# Minibinder mutations at the surface of a DsrE family protein

The target is a bacterial DsrE family protein.

Target sequence: MDTDQHFGLQVIICSGRGACERAVAGFGLALAAAASGTKVVILLTMHGAEWAIKTNGNQVDVPGFSSIAEYIDLIQNHGGRIELCATCLENACMLQGVGDGKRELRDGIHQVGLTNAATRTEHVPTVTF

Starting binder sequence: DSADEFKKLAAMIEAALKSGNFSADDVARMVQQLVQLIRDNGGDDEDFQEALKLLNALAKEFIKRQKKRAKKKKKNKDKKHHHHHH

A model of the two together, with the target as the first chain:
């Protein structure tokens, strides 16, 4: 049985800690969509994979906005799905410089290949940050 | 042209915030409008960033209102259910 969820919006986040303002913009849009009833999927890819690491984004990076960790919690509480590019995970772990399993992912992150995102963009409105 | 569209959307969102008069459908419609503008024009415009900042504020206010309403409903139910066996 195909478990394809019917998403109304895909938000791809390529921006990491070097571009916090853009990353926050993407999470903010995803939250607005999820809170108002849209089925949202976020794909963390490239530098955006950094946000999947549990120790990242726990502080307020952009004044006047919530922390990325708070956005993630709120999005998930509103039924949003957060996916992580499996290829990009290794890069995020290297950027952390943490070995030994201290590179813990946030709860509820789904590791996927980029083929899923490519297929989805054919049928789901997609924006990239 | 696209800057005008982002400005119009930002003004609409700001008006909703100031009035406090908005529904889930209003937020969803504003999200859809912003998504469409981003897809048509890209997302590097200053006016896009302002519209997005305002939309984020609106969504957070909407969520705050949802939590407040849900908490009040739960509190009232708890009071009703606690009296029946004493």
């Amino acid at each position: 049985m195909d478990t394809d969820q019917h998403f109304g919006l895909q938000v791809i986040i390529c921006s990491g800690r070097g571009a916090c303002e853009r990353a926050v913009a993407g999470f903010g849009l995803a939250l607005a969509a999820a809170a108002s009833g849209t089925k949202v999927v976020i794909l963390l890819t490239m530098h955006g994979a950094e946000w999947a690491i549990k120790t990242n984004g726990n502080q307020v990076d952009v004044p006047g906005f919530s922390s990325i960790a708070e956005y993630i919690d709120l999005i998930q509480n509103h039924g949003g799905r957060i996916e992580l590019c499996a290829t990009c995970l290794e890069n995020a772990c290297m950027l952390q410089g943490v070995g030994d399993g201290k590179r813990e992912l946030r709860d509820g992150i789904h590791q996927v290949g980029l083929t899923n995102a490519a297929t989805r963009t054919e049928h789901v409105p997609t924006v990239t940050f | 042209d696209s800057a005008d569209e982002f400005k119009k959307l930002a003004a609409m969102i700001e008006a909703a915030l100031k009035s406090g008069n908005f529904s889930a459908d209003d937020v969803a419609r504003m999200v859809q409008q912003l998504v469409q503008l981003i897809r048509d024009n890209g997302g590097d415009d200053e006016d896009f960033q302002e519209a997005l900042k305002l939309l984020n504020a609106l969504a957070k206010e909407f969520i705050k209102r949802q939590k407040k309403r849900a908490k009040k409903k739960k509190k009232n139910k708890d009071k009703k259910h606690h009296h029946h066996h004493h």

All structures and binding effects described here are computed predictions, and none has been measured.

## The binder loop and helix 3

Trial 1 makes D44I in the loop between binder helices 2 and 3, where D44 forms a salt bridge with target R22. Predicted binding is stronger, and the variant becomes the incumbent. I44 rests against target F129, while binder L52 gains contact with target F65. Covering an aromatic ring with a nonpolar side chain may be worth more here than the charge pair.

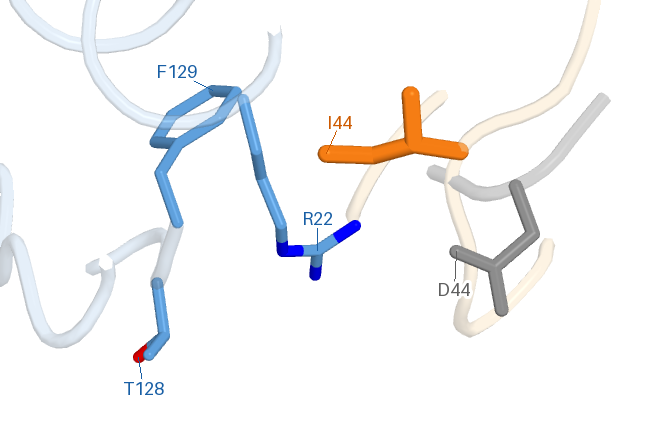
D44I near target R22 and F129, with the old side chain gray, the new one orange and target residues blue. Each close-up shows one of several predicted models, with close polar atoms joined by dashes; the text goes by what most predictions agree on, which may be fewer bonds.

Trial 2 introduces K53E in helix 3, replacing a lysine that lies against target G64 and F65. Predicted affinity decreases, so the incumbent stays. E53 reaches only F65, suggesting that the shorter, acidic side chain suits this target loop less well.

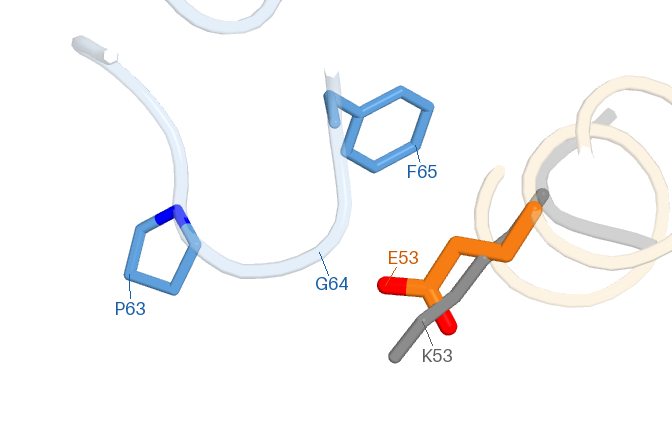
K53E beside target P63, G64 and F65.

In trial 3, L55K replaces a helix 3 leucine that contacts target A32. Predicted binding is much weaker, and the mutation is dropped. No reliable bound arrangement emerges, plausibly because a charge is costly against this nonpolar stretch of target helix.

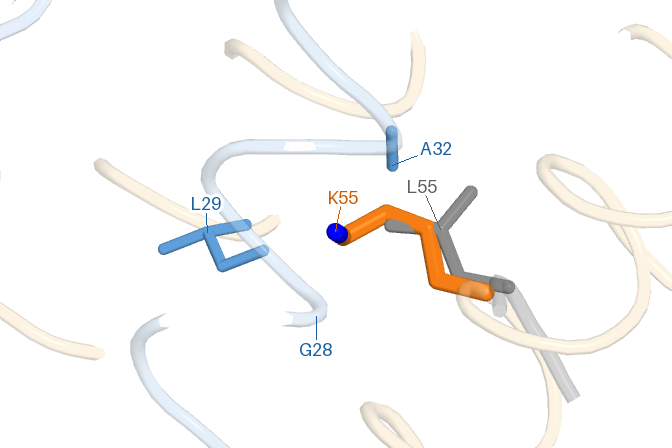
L55K with target G28, L29 and A32.

Trial 4 combines A24L, K53T and K67L. Binder A24, in helix 2, grazes target S36, K53 contacts target G64 and F65, and K67, in helix 3, has no lasting partner. Predicted affinity decreases sharply, and the set is discarded. L24 sits against S36, T53 only brushes F65, and L67 remains unengaged. Reduced coverage at position 53 would agree with trial 2, but the mutations are not separated.

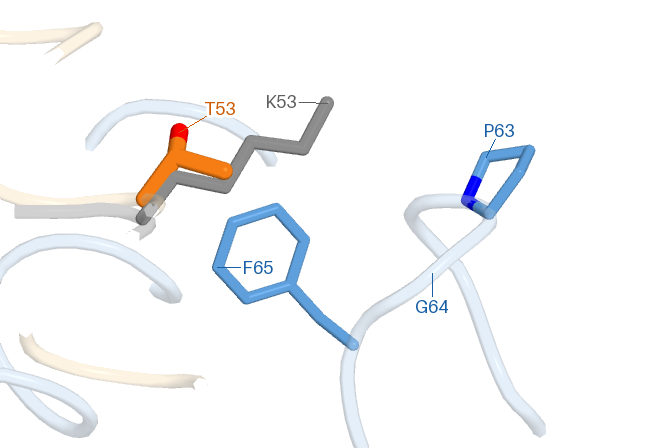
K53T next to target P63, G64 and F65.

Trial 5 makes L52F, A59E and I63Y along helix 3. On the target, L52 touches A25, L29 and F65, A59 touches A32, and I63 touches L31, A35 and H78. The incumbent is retained, as predicted binding is far weaker. The variant has no dependable placement. Crowding by either ring or burial of the glutamate could be responsible.

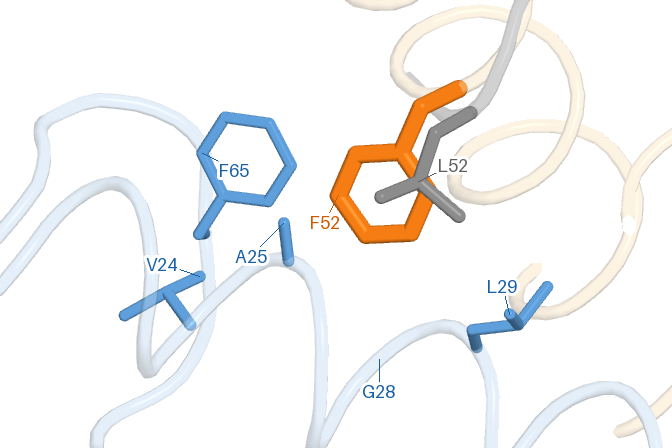
L52F among target V24, A25, G28, L29 and F65.

Trial 6 changes the leucine facing target A25, L29 and F65 on its own, with L52H. Predicted affinity increases, giving a new incumbent. H52 keeps A25 and F65 but loses L29, and binder N56 no longer packs against target Y71. The flat imidazole may fit well beside F65, although the contacts do not explain the gain.

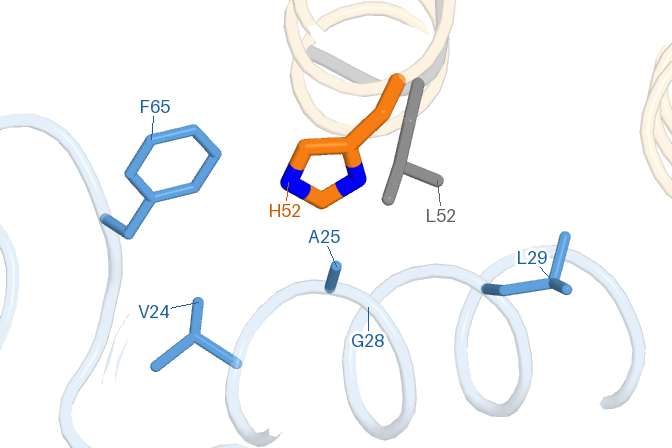
L52H among target V24, A25, G28, L29 and F65.

## Helix 2 and the target's C-terminal strand

Trial 7 brings together A24V, V27I and R39M in helix 2. Binder A24 skims target S36, V27 leans on it, and R39 lies along target P125 and V127. Predicted binding is much weaker, and none of the three is kept. The complex cannot be placed with confidence, leaving it unclear whether added bulk near S36 or removal of the arginine matters more.

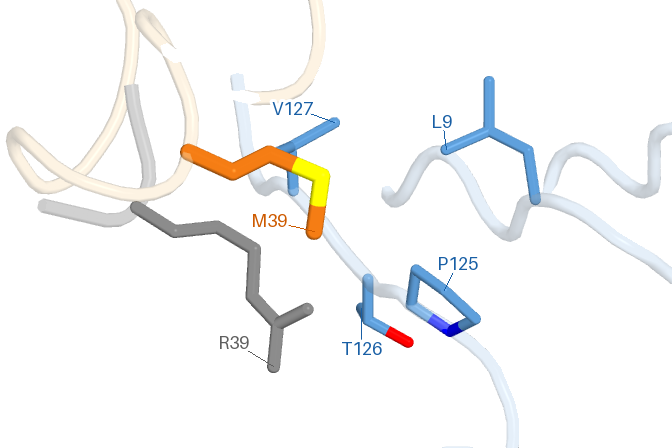
R39M, with the variant laid onto the earlier design's pose, near target P125, T126 and V127.

Trial 8 makes I38R, R39K and I63T. Binder I38, in helix 2, contacts target V127, R39 contacts target P125 and V127, and I63 meets target L31, A35 and H78. A large decrease in predicted affinity leaves the incumbent unchanged. No trustworthy binding geometry results. Making two hydrophobic contact residues charged or polar is a plausible cause, though no single mutation can be blamed.

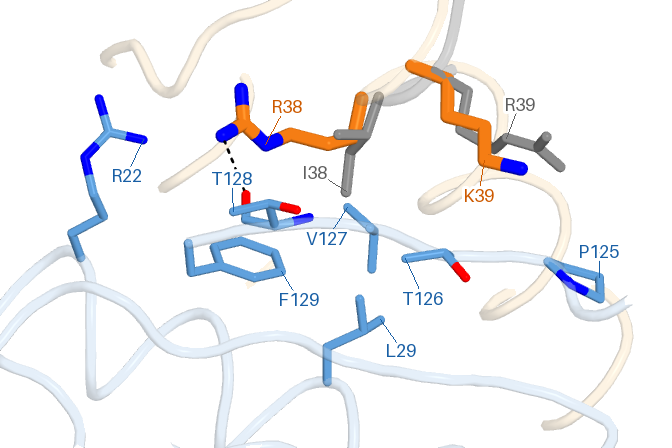
I38R and R39K beside target P125, T126, V127 and F129.

Trial 9 combines I38W, H52N and A59V, whose original residues touch target V127, target A25 and F65, and target A32, respectively. Predicted binding is far weaker, so the variant is set aside. Its position on the target is uncertain. Tryptophan or valine may overfill a close fit, or asparagine may cover F65 poorly.

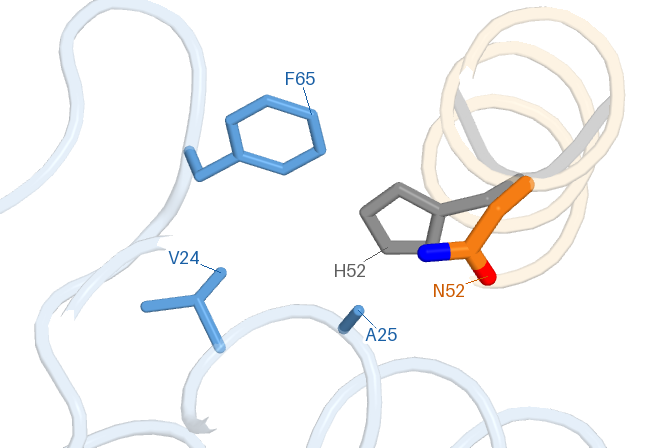
H52N, with the variant superposed on the earlier design's pose, near target V24, A25 and F65.

In trial 10, R39Q replaces the arginine lying on target P125 and V127. Predicted affinity is essentially unchanged, and R39 stays. Q39 instead hydrogen-bonds to the backbone of target T126, which may offset the lost packing.

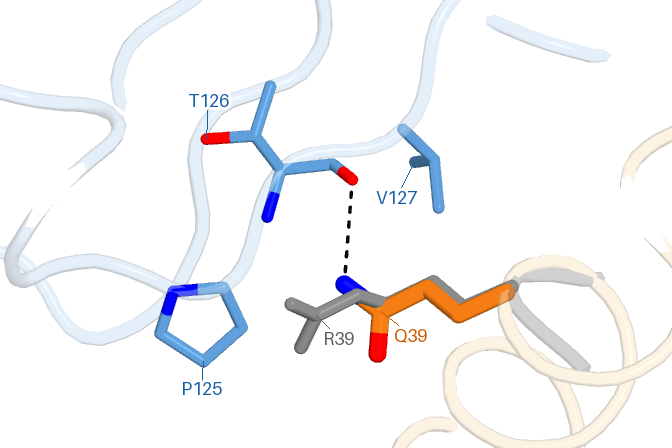
R39Q alongside target P125, T126 and V127.

## The target helix around A32 and S36

Trial 11 puts an aromatic ring in place of the leucine on target A32, with L55Y. Predicted affinity decreases greatly, and leucine is retained. Y55 contacts target L29 instead of A32, suggesting that the larger side chain cannot occupy the same space.

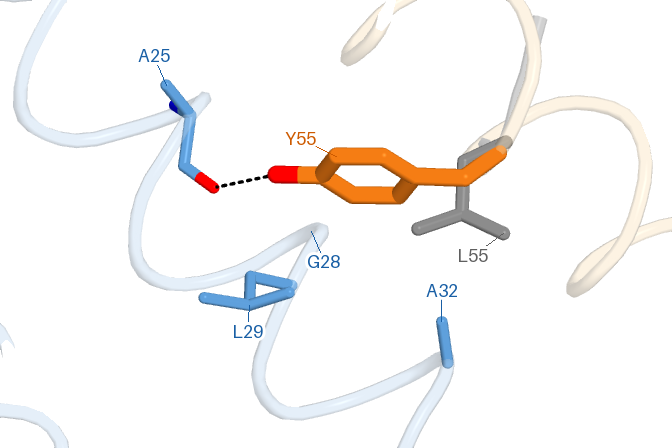
L55Y with target A25, G28, L29 and A32.

Trial 12 makes A28R in helix 2, where the alanine only grazes target S36. Predicted binding is about the same, and the incumbent stands. R28 brushes target S36 and T38, consistent with a peripheral position that has room for a long side chain but gains little from it.

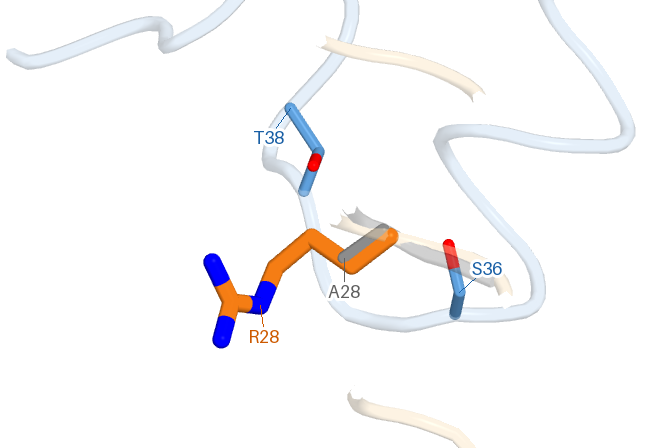
A28R near target S36 and T38.

Trial 13 introduces L55E, again replacing the leucine against target A32. The predicted binding is much weaker, and the mutation is not adopted. No convincing complex forms in the model. With lysine, tyrosine and glutamate all disfavored, the site appears to need a nonpolar side chain of moderate size.

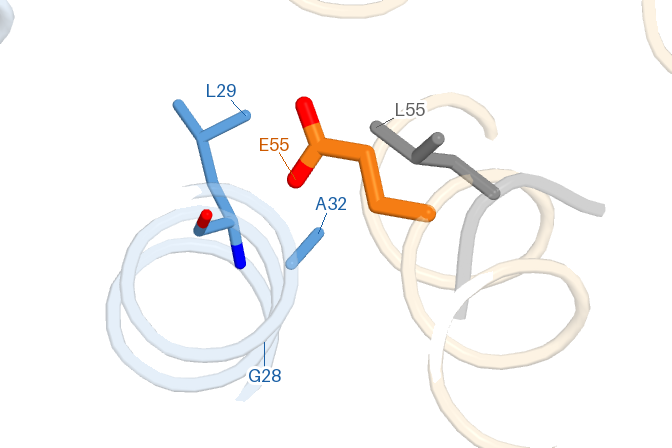
L55E, with the variant overlaid on the earlier design's pose, near target G28, L29 and A32.

In trial 14, V27L enlarges the helix 2 valine that contacts target S36. Predicted affinity holds roughly level, so V27 remains. L27 meets the same serine, and its extra carbon apparently finds no further partner.

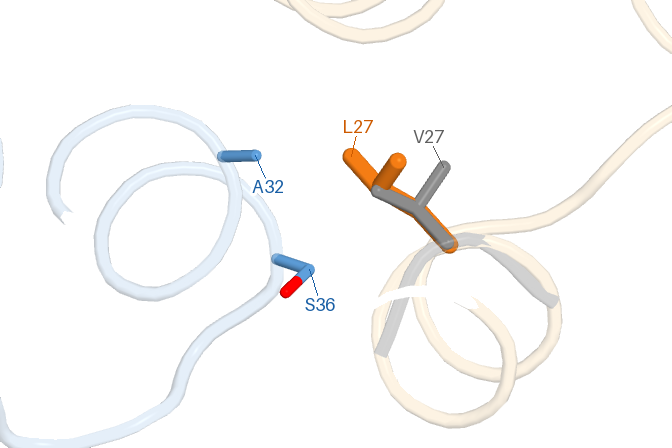
V27L beside target A32 and S36.

## The rim of the interface

Trial 15 combines A28R with K60M and F62L in helix 3. Binder A28 skims target S36, K60 hydrogen-bonds to target S66, and F62 rests on target A35. Predicted binding is stronger, and all three mutations enter the incumbent. M60 trades the hydrogen bond for packing against target L31, Y71 and L74. L62 touches target A35 and S36, R28 brushes target S36 and T38, and binder Q66 gains a hydrogen bond to the backbone of target A35. Because A28R alone was neutral, the benefit probably involves K60M, F62L or both. Methionine covering a hydrophobic patch is a reasonable explanation, but its effect is not isolated.

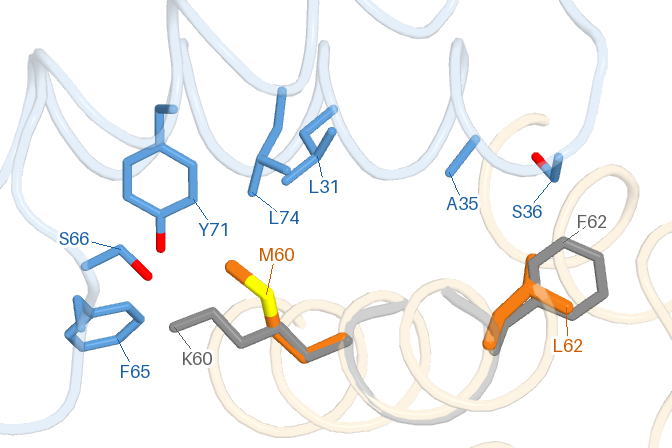
K60M and F62L with target L31, A35, S36, S66, Y71 and L74.

Trial 16 repeats R39Q on this incumbent, where R39 contacts target P125 and V127. Predicted affinity again changes little, and arginine is kept. Q39 forms the same hydrogen bond to the backbone of target T126, so the two ways of engaging the strand seem comparable.

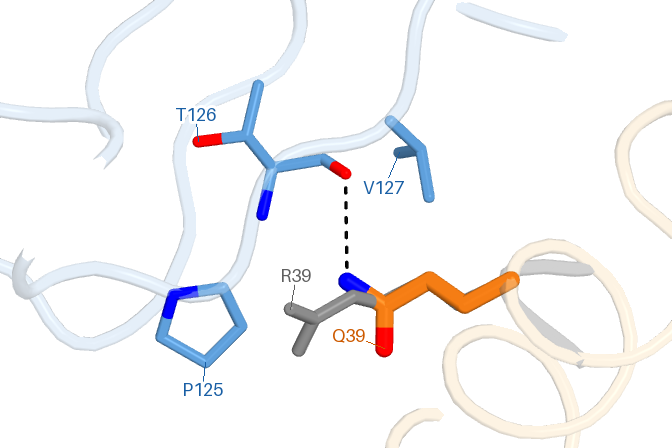
R39Q next to target P125, T126 and V127.

Trial 17 makes V27T at the valine against target S36. With predicted binding about equal, the incumbent is unchanged. T27 preserves the contact, probably because threonine has nearly the shape of valine and its hydroxyl is tolerated beside a serine.

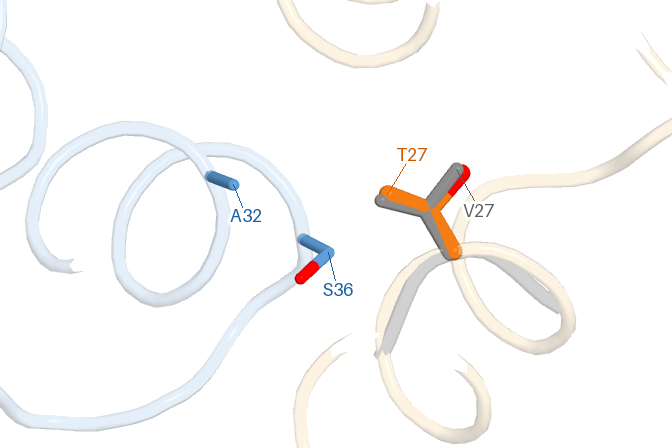
V27T beside target A32 and S36.

## The whole interface

The best design is the trial 15 variant, which carries A28R, D44I, L52H, K60M and F62L. Its predicted binding is much stronger than that of the starting design, and its interface is modelled with confidence.

Final binder sequence: DSADEFKKLAAMIEAALKSGNFSADDVRRMVQQLVQLIRDNGGIDEDFQEAHKLLNALAMELIKRQKKRAKKKKKNKDKKHHHHHH

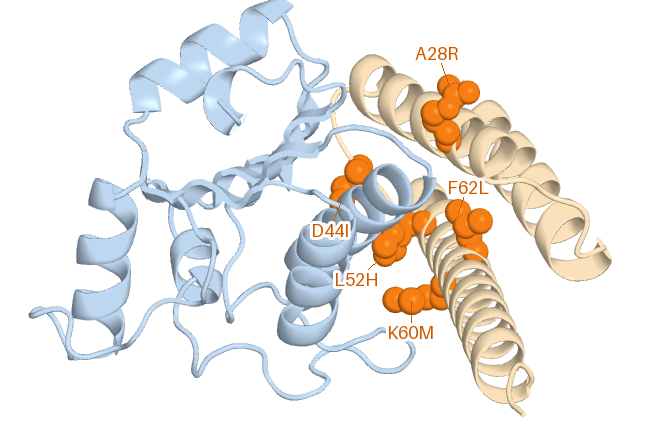
The final complex, with the target pale blue, the binder pale orange and side chains that differ from the start as orange spheres.

The predictions favor a largely nonpolar binder face over target L29, L31, A32, A33 and A35. Binder V31, V35, L55, A59 and I63 supply it, with the clearest evidence for leucine at 55. Binder I38 covers target V127, while F48 and I44 cover target F129, and isoleucine is preferred to aspartate at 44.

Near target F65, the predictions favor histidine over leucine at binder position 52 and lysine over glutamate at 53. M60, on target L31, Y71 and L74, and L62, on target A35 and S36, are supported in combination. Binder N56 and Q66 add hydrogen bonds to target Y71 and to target A35 and H78, respectively. The binder's edges are more permissive, accepting valine, leucine or threonine at 27, alanine or arginine at 28, and arginine or glutamine at 39.

The clearest changes to avoid are a charge or a tyrosine at binder position 55. Bulkier or more polar residues at 38, 59 and 63 also accompany much weaker predicted binding, although these were tested only alongside other mutations.